Researcher: An isoleucine in a loop near the N terminus of transcription elongation factor GreA, from the Microgenomates group, lies against two helices of our 92-residue minibinder.

The target sequence is MKKIIDLKFTKEGFENLRQELQNLTAKRPQVLTRMVAAREQGDLSENAGYHAAKEELARLDYRIRELKMFIKHSEIIKWSQSKTVKPGATVAVETEGQIRKFTIVGNLEADPLKNKISLISPLGAALLGKKVGQMAAVKIPDGQINYKIKTIK

The starting binder is MTAEEILEKIKKSENAQYKFLIEALMIIEEAKEEGKITAEYKEFRSTFKELMKLVEEEYKESDENKEYWENLYESFKELDKEFEEVEKEIKQ

Predicted structure:
């Protein structure tokens, strides 16, 4: 398994996986009951309620399968305060006079809207191993962007 | 989806590669848990064999991306072992 794919999650990310699995597992009986009840009312080809429940059940079952696999094979990132950027750290960087904060996470936990960047992305990789005051350079098609590390938490 | 279409998606996106590997592992785990080879398993397994041949060809022909193709091919060889072990266990 680990030779095929690394499934790295923070403690928070792992707990979110567990919570989602619990929630979906608890929801499944209600969706199934609605689907079965709609099916027993007759003409399935024209039954919007049946088709909606069927689609919801399919999405729910696929996600449950996926979450079980993630939880079984996950590697939990152990972050502790360090002078160097390591997986799980929240890093404040300065670029072009602006400060931005990013948390370094595994690829499947990455979420730009929450400022979680993958440890294998260009920016994540450039930040790993750096200390406060050091520069990280990220190549882009039109040159490079330089980030100065301000804090590591 | 054909093996060629999957290969082109994998070439363009590391997320497509992760999704394919995740799906393969899900198929293997379910066969282990259920103790049987389903139609879904057989269809995926057939496509995977074709895709593995295409990846091997890319690895042998690549000069510039040799390390990328080698790593991908090694991952596929490990998956192939997992598929074969499951199939051997279930058929016995």
């Amino acid at each position: 398994m680990k030779k095929i794919i690394d499934l790295k999650f923070t403690k928070e990310g792992f707990e979110n996986l567990r919570q989602e699995l619990q929630n979906l597992t608890a929801k499944r009986p209600q969706v199934l009951t609605r689907m079965v009840a709609a099916r027993e009312q007759g003409d399935l080809s024209e039954n919007a309620g049946y088709h909606a429940a069927k689609e919801e059940l399919a999405r729910l079952d696929y996600r449950i399968r996926e979450l079980k696999m993630f939880i079984k094979h996950s590697e939990i990132i152990k972050w502790s305060q360090s002078k160097t950027v390591k997986p799980g750290a929240t890093v404040a960087v300065e670029t072009e006079g602006q400060i931005r904060k990013f948390t370094i996470v595994g690829n499947l936990e990455a979420d730009p809207l929450k400022n979680k960047i993958s440890l294998i992305s260009p920016l994540g990789a450039a930040l790993l191993g750096k200390k406060v005051g050091q520069m990280a350079a990220v190549k882009i098609p039109d040159g490079q962007i330089n980030y100065k590390i301000k804090t590591i938490k | 989806m054909t093996a060629e279409e999957i290969l082109e998606k994998i070439k363009k996106s590391e997320n497509a590669q992760y999704k394919f590997l995740i799906e393969a592992l899900m198929i293997i785990e379910e066969a282990k848990e259920e103790g049987k080879i389903t139609a879904e398993y057989k269809e995926f397994r057939s496509t995977f064999k074709e895709l593995m041949k295409l990846v091997e060809e890319e690895y042998k022909e690549s000069d510039e991306n040799k390390e990328y193709w080698e790593n991908l091919y090694e991952s596929f060889k490990e998956l192939d072992k997992e598929f074969e072990e499951v199939e051997k266990e279930i058929k016995q």

What surrounds that isoleucine, the target's I4?

Modeller: The site includes neighbouring I5, a helical face running from Y62 to H73, and loop residues N107, L108 and I120. The binder meets it with helices 2 and 4. Every structure and binding effect here is a computed estimate, not a measurement.

Researcher: Mutations always refer to the binder, with the starting design as our baseline. Q17A replaces a helix 2 glutamine with no steady target contact. Is the variant predicted to lose affinity?

Modeller: Yes, predicted affinity falls, and the complex has no reliable pose. The contacts don't explain why. We keep Q17.

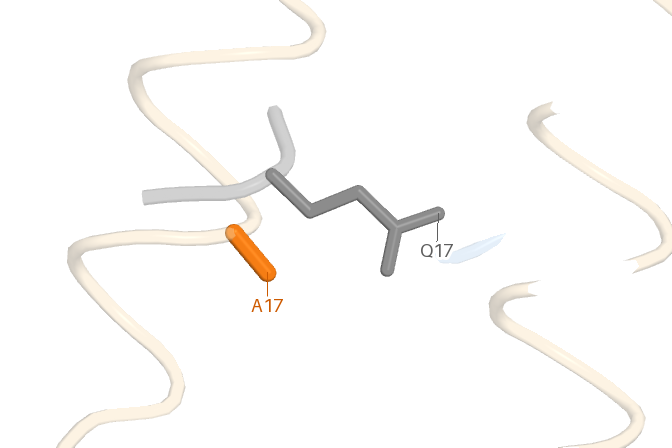
Q17A, with the old side chain gray and the new one orange; target residues, blue in these close-ups, are too distant to draw here. Each close-up shows one of several predicted models, with close polar atoms joined by dashes; the text counts only contacts that most of the models share.

Researcher: N15K/K19R/E67A changes positions in helices 2 and 4, none steadily touching GreA. Is modelled binding impaired?

Modeller: Not at all; it's enhanced, and this becomes the baseline. The new side chains make no steady contact either, though binder Y18 gains contact with target L108. The benefit may be indirect, and no single mutation can take credit.

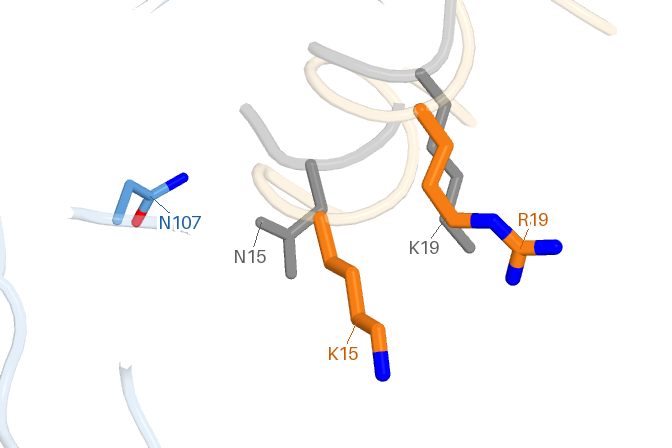
K19R and N15K, shown with target N107.

Researcher: N71Q lengthens a helix 4 amide that has no steady partner. Is it predicted to strengthen or weaken binding?

Modeller: Neither; predicted binding stays about the same. Glutamine finds no partner either, so N71 stays.

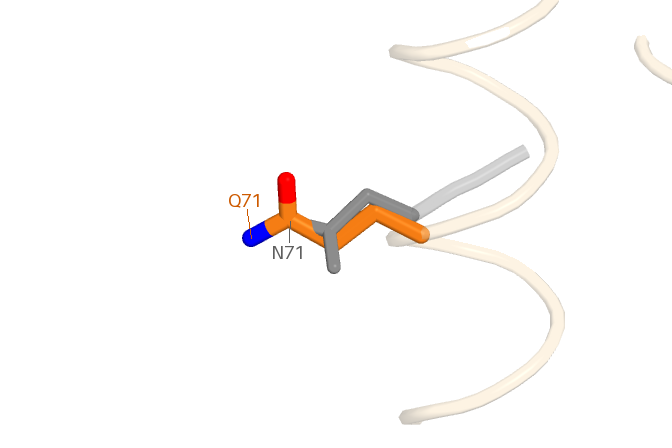
N71Q, with no target residue near enough to draw.

Researcher: Y68F removes the hydroxyl from a helix 4 tyrosine, also without steady target contact. Does it lose predicted affinity?

Modeller: No, predicted affinity is preserved. The ring still doesn't engage GreA, although binder I22 picks up target I5. The baseline is unchanged.

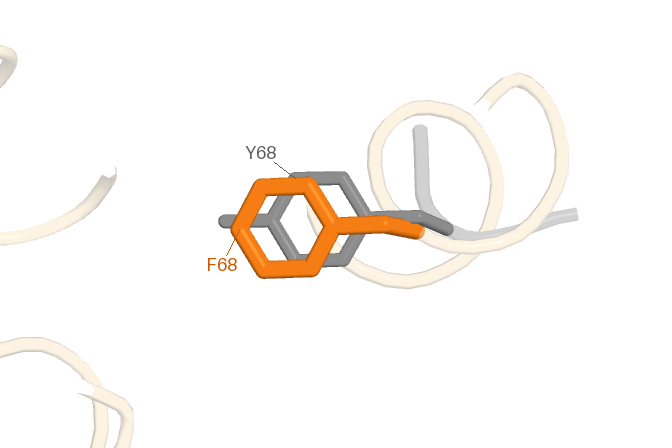
Y68F, with no target residue within drawing range.

Researcher: In L25H/I27Q/E33W, the helix 2 leucine rests against target M1, I4, I5 and M69, the isoleucine grazes target R65, and the glutamate pairs with target K72. Is modelled binding impaired?

Modeller: Yes, severely, with no dependable placement, so we drop it. A polar histidine in a hydrophobic patch and a lost salt bridge are both plausible causes.

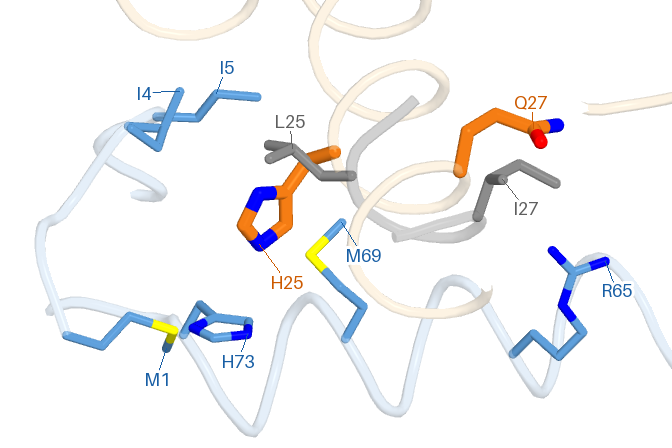
L25H and I27Q, with target M1, I4, I5, R65, M69 and H73.

Researcher: Take Y18F/E30D/E33D, all in helix 2. The tyrosine touches target I5 and L108, and the glutamates pair with target R65 and K72 respectively. Is predicted binding stronger or weaker?

Modeller: Weaker, and the baseline stands. The binder shifts. Its F18 touches target I5, L7, N107 and L108, and its D30 keeps the salt bridge, but its D33 loses the lysine. Shorter reach at 33 or the missing hydroxyl at 18 may be responsible.

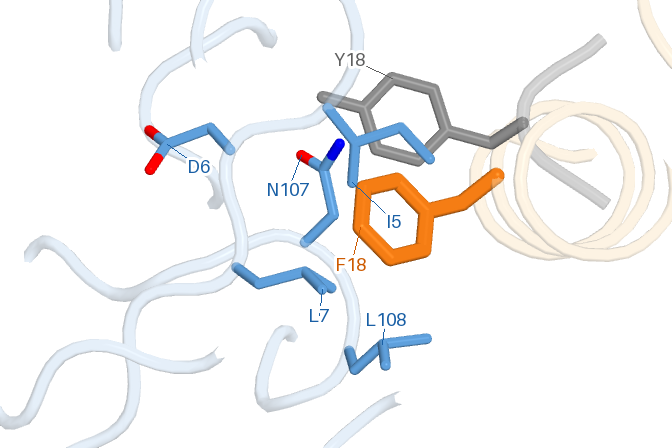
Y18F, with target I5, D6, L7, N107 and L108.

Researcher: In E23K/Y68F/S75N, the helix 2 glutamate skims target Y62, while the helix 4 residues have no steady partners. Does the variant lose predicted affinity?

Modeller: No, it's predicted to gain a great deal and becomes the baseline. Binder N75 lies against target I5 and hydrogen-bonds to the backbone of target D6. Binder K23 still skims Y62, and F68 brushes target I120. The pose shifts, letting binder E14 hydrogen-bond to target N107 and S118. Asparagine's longer reach may anchor the N-terminal loop, but S75N isn't tested alone.

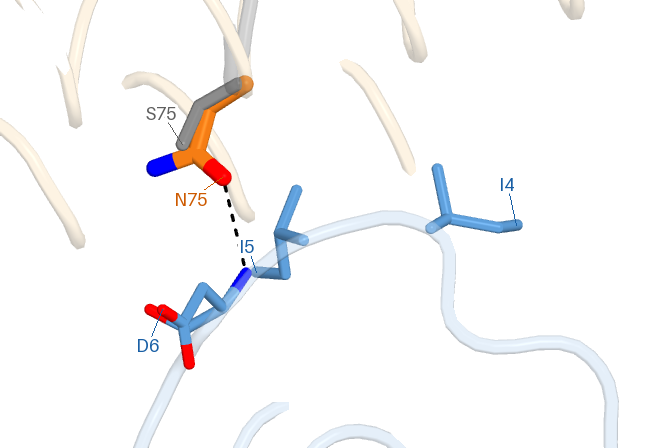
S75N, with the old binder overlaid on the new pose beside target I4, I5 and D6.

Researcher: L21K/E29K/E30F alters a helix 2 leucine touching target I5, a glutamate contacting target M69 and K72, and another paired with target R65. Is modelled binding impaired?

Modeller: Yes, badly; no credible pose emerges, and we discard it. Removing both acids and putting lysine opposite lysine probably spoils the charge match, while binder K21 brings charge to a hydrophobic contact.

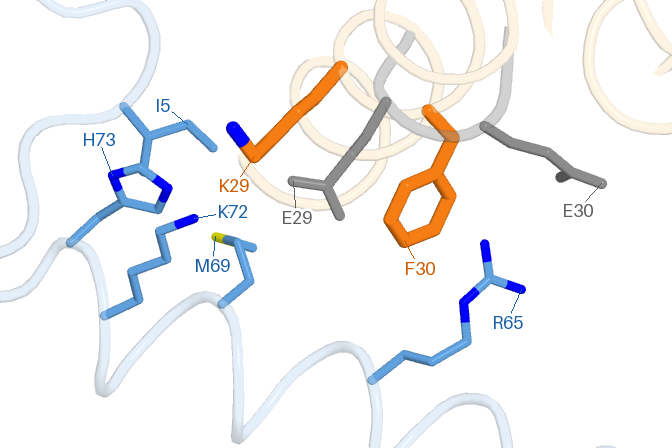
E29K and E30F, with target I5, R65, M69, K72 and H73.

Researcher: Y18N replaces the ring that now touches target I5, D6, L7, N107 and L108 and hydrogen-bonds to the D6 backbone. Is it predicted to strengthen or weaken binding?

Modeller: Predicted to weaken it, so Y18 stays. Asparagine only grazes target I5 and N107, the pose moves, and binder E14 loses its hydrogen bonds. The large ring seems to hold the binder between these two target loops.

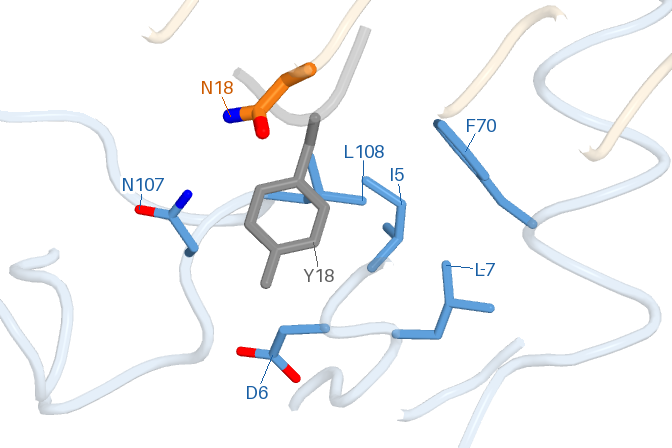
Y18N, with target I5, D6, L7, F70, N107 and L108.

Researcher: In E14G/I22F/A67G, the glutamate bonds to target N107 and S118, the isoleucine meets target E66, M69 and F70, and the alanine brushes target I120 and A125. Is affinity predicted to fall?

Modeller: Yes, sharply, and the baseline holds. Neither glycine makes steady contact, and binder F22 reaches target I5, L7, M69, F70 and H73 in a shifted pose. Lost hydrogen bonds, helices loosened by glycine or the ring's bulk could each contribute.

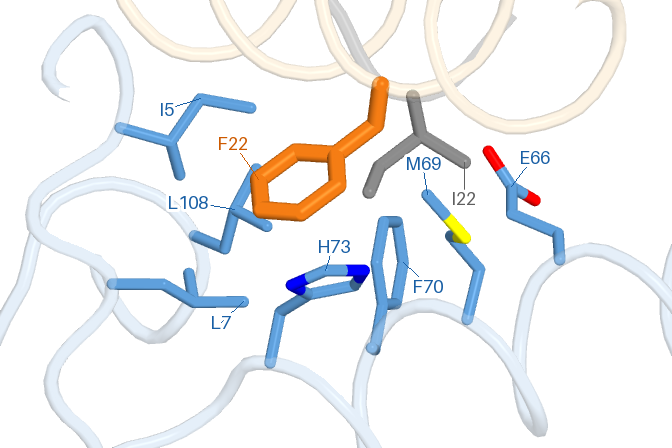
I22F, with target I5, L7, E66, M69, F70, H73 and L108.

Researcher: E14R/L25Y/E29A replaces that same glutamate, the leucine touching target I4, I5 and H73, and the acid paired with target K72. Is modelled binding impaired?

Modeller: Yes, so it isn't kept. The binder moves: its R14 finds no partner, its Y25 touches target M1, I4 and I5, and its A29 touches target H73. Binder E33 takes over the lysine, but that apparently can't offset the lost polar contacts.

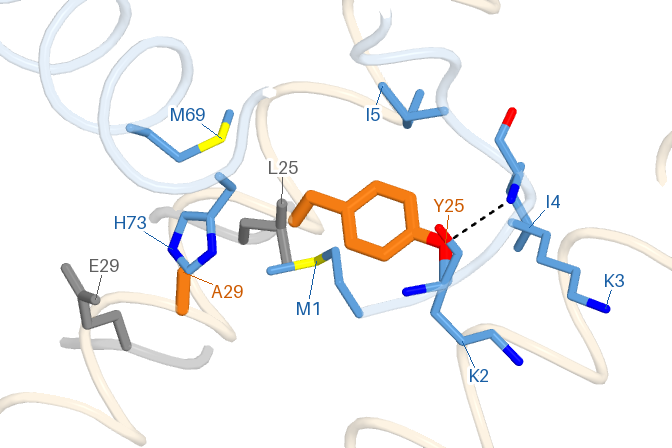
L25Y and E29A, with target M1 through I5, M69 and H73.

Researcher: Y18N/E64Y/E78S changes the tyrosine between the target loops, a loop glutamate touching target P141, and a helix 4 glutamate touching target I4. Is predicted binding stronger or weaker?

Modeller: Much weaker, and we drop it. Binder N18 again makes only glancing contact, Y64 has no steady partner, and S78 still touches target I4. The pose shifts and binder E14 loses its bonds. Y18N alone costs less, so the other mutations probably add to the damage.

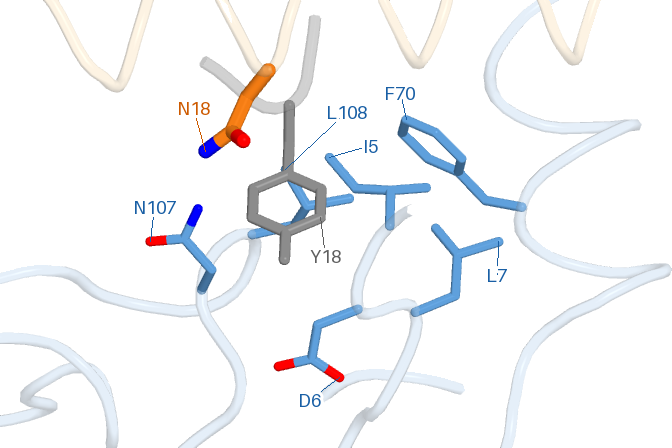
Y18N in the triple variant, with target I5, D6, L7, F70, N107 and L108.

Researcher: E64Y alone replaces that glutamate beside target P141. Does it lose predicted affinity?

Modeller: No, predicted affinity is preserved. The tyrosine lies against target K139 instead, seemingly an even trade. The baseline keeps E64.

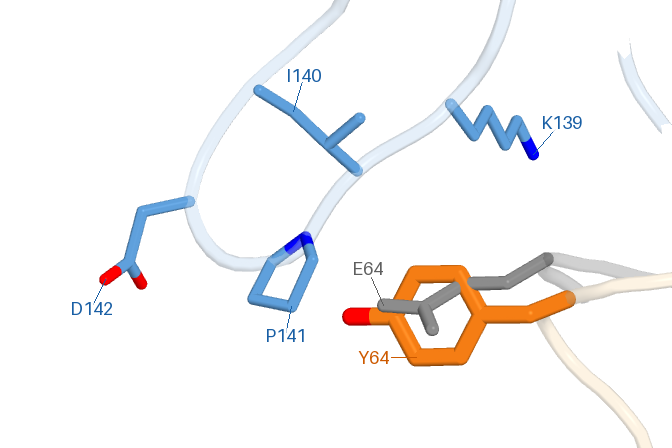
E64Y, with target K139, I140, P141 and D142.

Researcher: In K15E/L21F/E78Q, the old side chains touch target L108, I5 and I4 respectively. Is modelled binding impaired?

Modeller: Yes, and the baseline stays. Binder E15 loses contact, F21 switches to target I4, and Q78 remains on I4. Binder E14 loses its hydrogen bonds as the pose shifts. The charge reversal or the bulkier ring may displace helix 2.

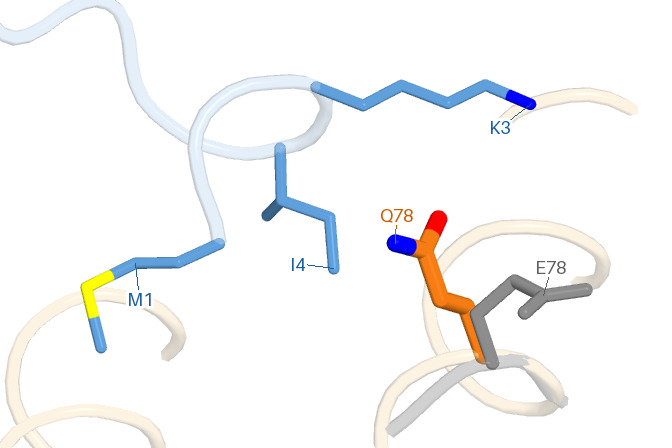
E78Q, with the old binder overlaid on the new pose near target M1, K3 and I4.

Researcher: E29F/D63E/E78I changes the acid paired with target K72, a loop aspartate paired with target K139, and the glutamate against target I4. Is it predicted to strengthen or weaken binding?

Modeller: Predicted to weaken it, so we don't keep it. Binder F29 touches target M1, M69 and H73, I78 stays on target I4, and E63 loses its partner. The pose moves, again breaking binder E14's bonds. Added hydrophobic surface seems a poor substitute for these polar contacts.

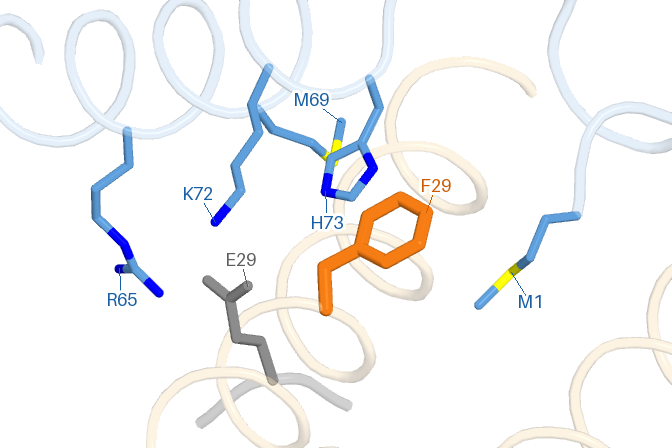
E29F, with target M1, R65, M69, K72 and H73.

Researcher: In K23I/L25G/A67W, the lysine skims target Y62, the leucine meets target I4, I5 and H73, and the alanine brushes target I120 and A125. Does the variant lose predicted affinity?

Modeller: Yes, heavily, leaving no trustworthy pose, and it's discarded. Glycine strips away a hydrophobic contact, and tryptophan may crowd the space alanine occupies.

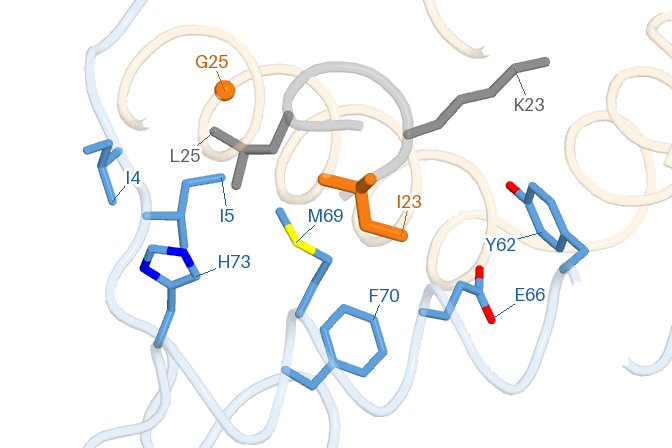
L25G and K23I, with target I4, I5, Y62, E66, M69, F70 and H73.

Researcher: Consider N71Q on the present baseline, where the asparagine touches target I120. Is modelled binding impaired?

Modeller: Yes, greatly, so N71 stays. Glutamine loses that contact, the pose shifts, and binder E14 lets go of target N107 and S118. The same mutation is neutral on the earlier baseline, where this position has no partner, so side-chain length probably matters only once it meets the target.

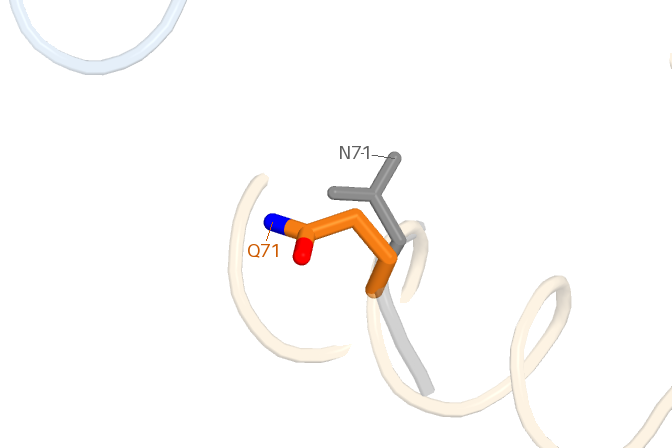
N71Q, with the old binder overlaid on the new pose and no target residue close enough to draw.

Researcher: E30D shortens the helix 2 acid paired with target R65. Is predicted binding stronger or weaker?

Modeller: Stronger, and it becomes the baseline. Aspartate keeps the salt bridge, and binder E29 now pairs with target R65 too. The shorter acid may let both share the arginine. This suggests that the earlier Y18F/E30D/E33D loss comes from the other mutations, though the baseline differs.

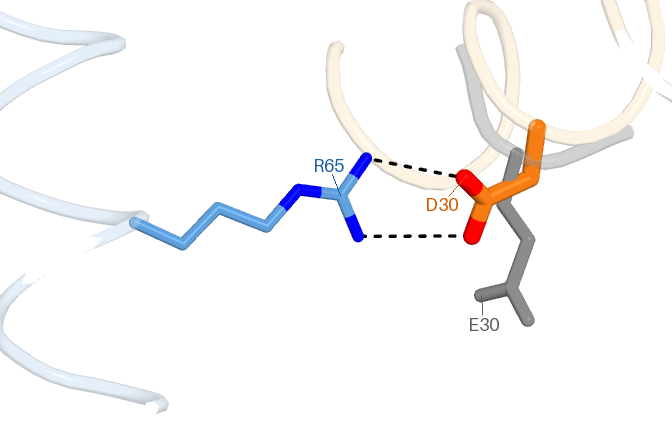
E30D, with target R65.

Researcher: Which design is best overall?

Modeller: That one, carrying N15K/K19R/E23K/E30D/E67A/Y68F/S75N. It has a confidently modelled interface and is predicted to bind far better than the start.

Its sequence is MTAEEILEKIKKSEKAQYRFLIKALMIIEDAKEEGKITAEYKEFRSTFKELMKLVEEEYKESDENKAFWENLYENFKELDKEFEEVEKEIKQ

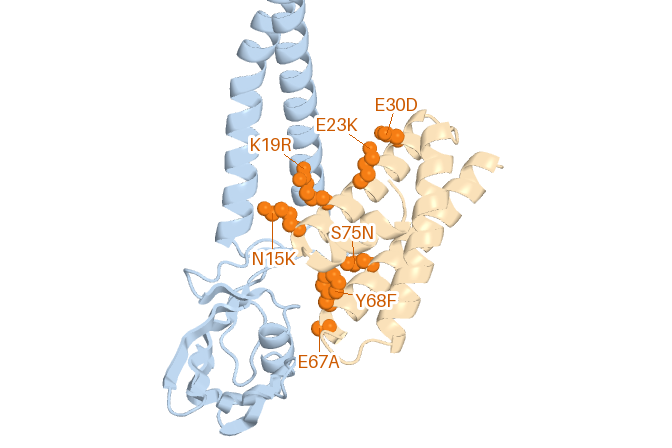
The final complex, with the target pale blue, the binder pale orange, and side chains that differ from the start as orange spheres.

Researcher: What does this target want from a binder?

Modeller: The predictions favor a hydrophobic centre with a closely fitted polar rim. Binder Y18 supplies a large ring between the target loops carrying I5 and L108, while binder L21, I22, L25, M26 and L79 cover target I4, I5, M69 and F70.

Around that centre, they favor binder E14 hydrogen-bonding to target N107 and S118, binder N75 reaching the target's D6 backbone, and a compact asparagine at binder 71 against target I120. Acids at binder 29, 30 and 63 suit target K72, R65 and K139, with aspartate preferred at 30.

They disfavor shrinking binder Y18, lengthening N71 in this pose, and replacing Q17 with alanine. On weaker evidence from combined mutations, they also disfavor charge or glycine in the hydrophobic centre, losing the acids at binder 14 and 29, and adding bulky rings at close-fitting positions.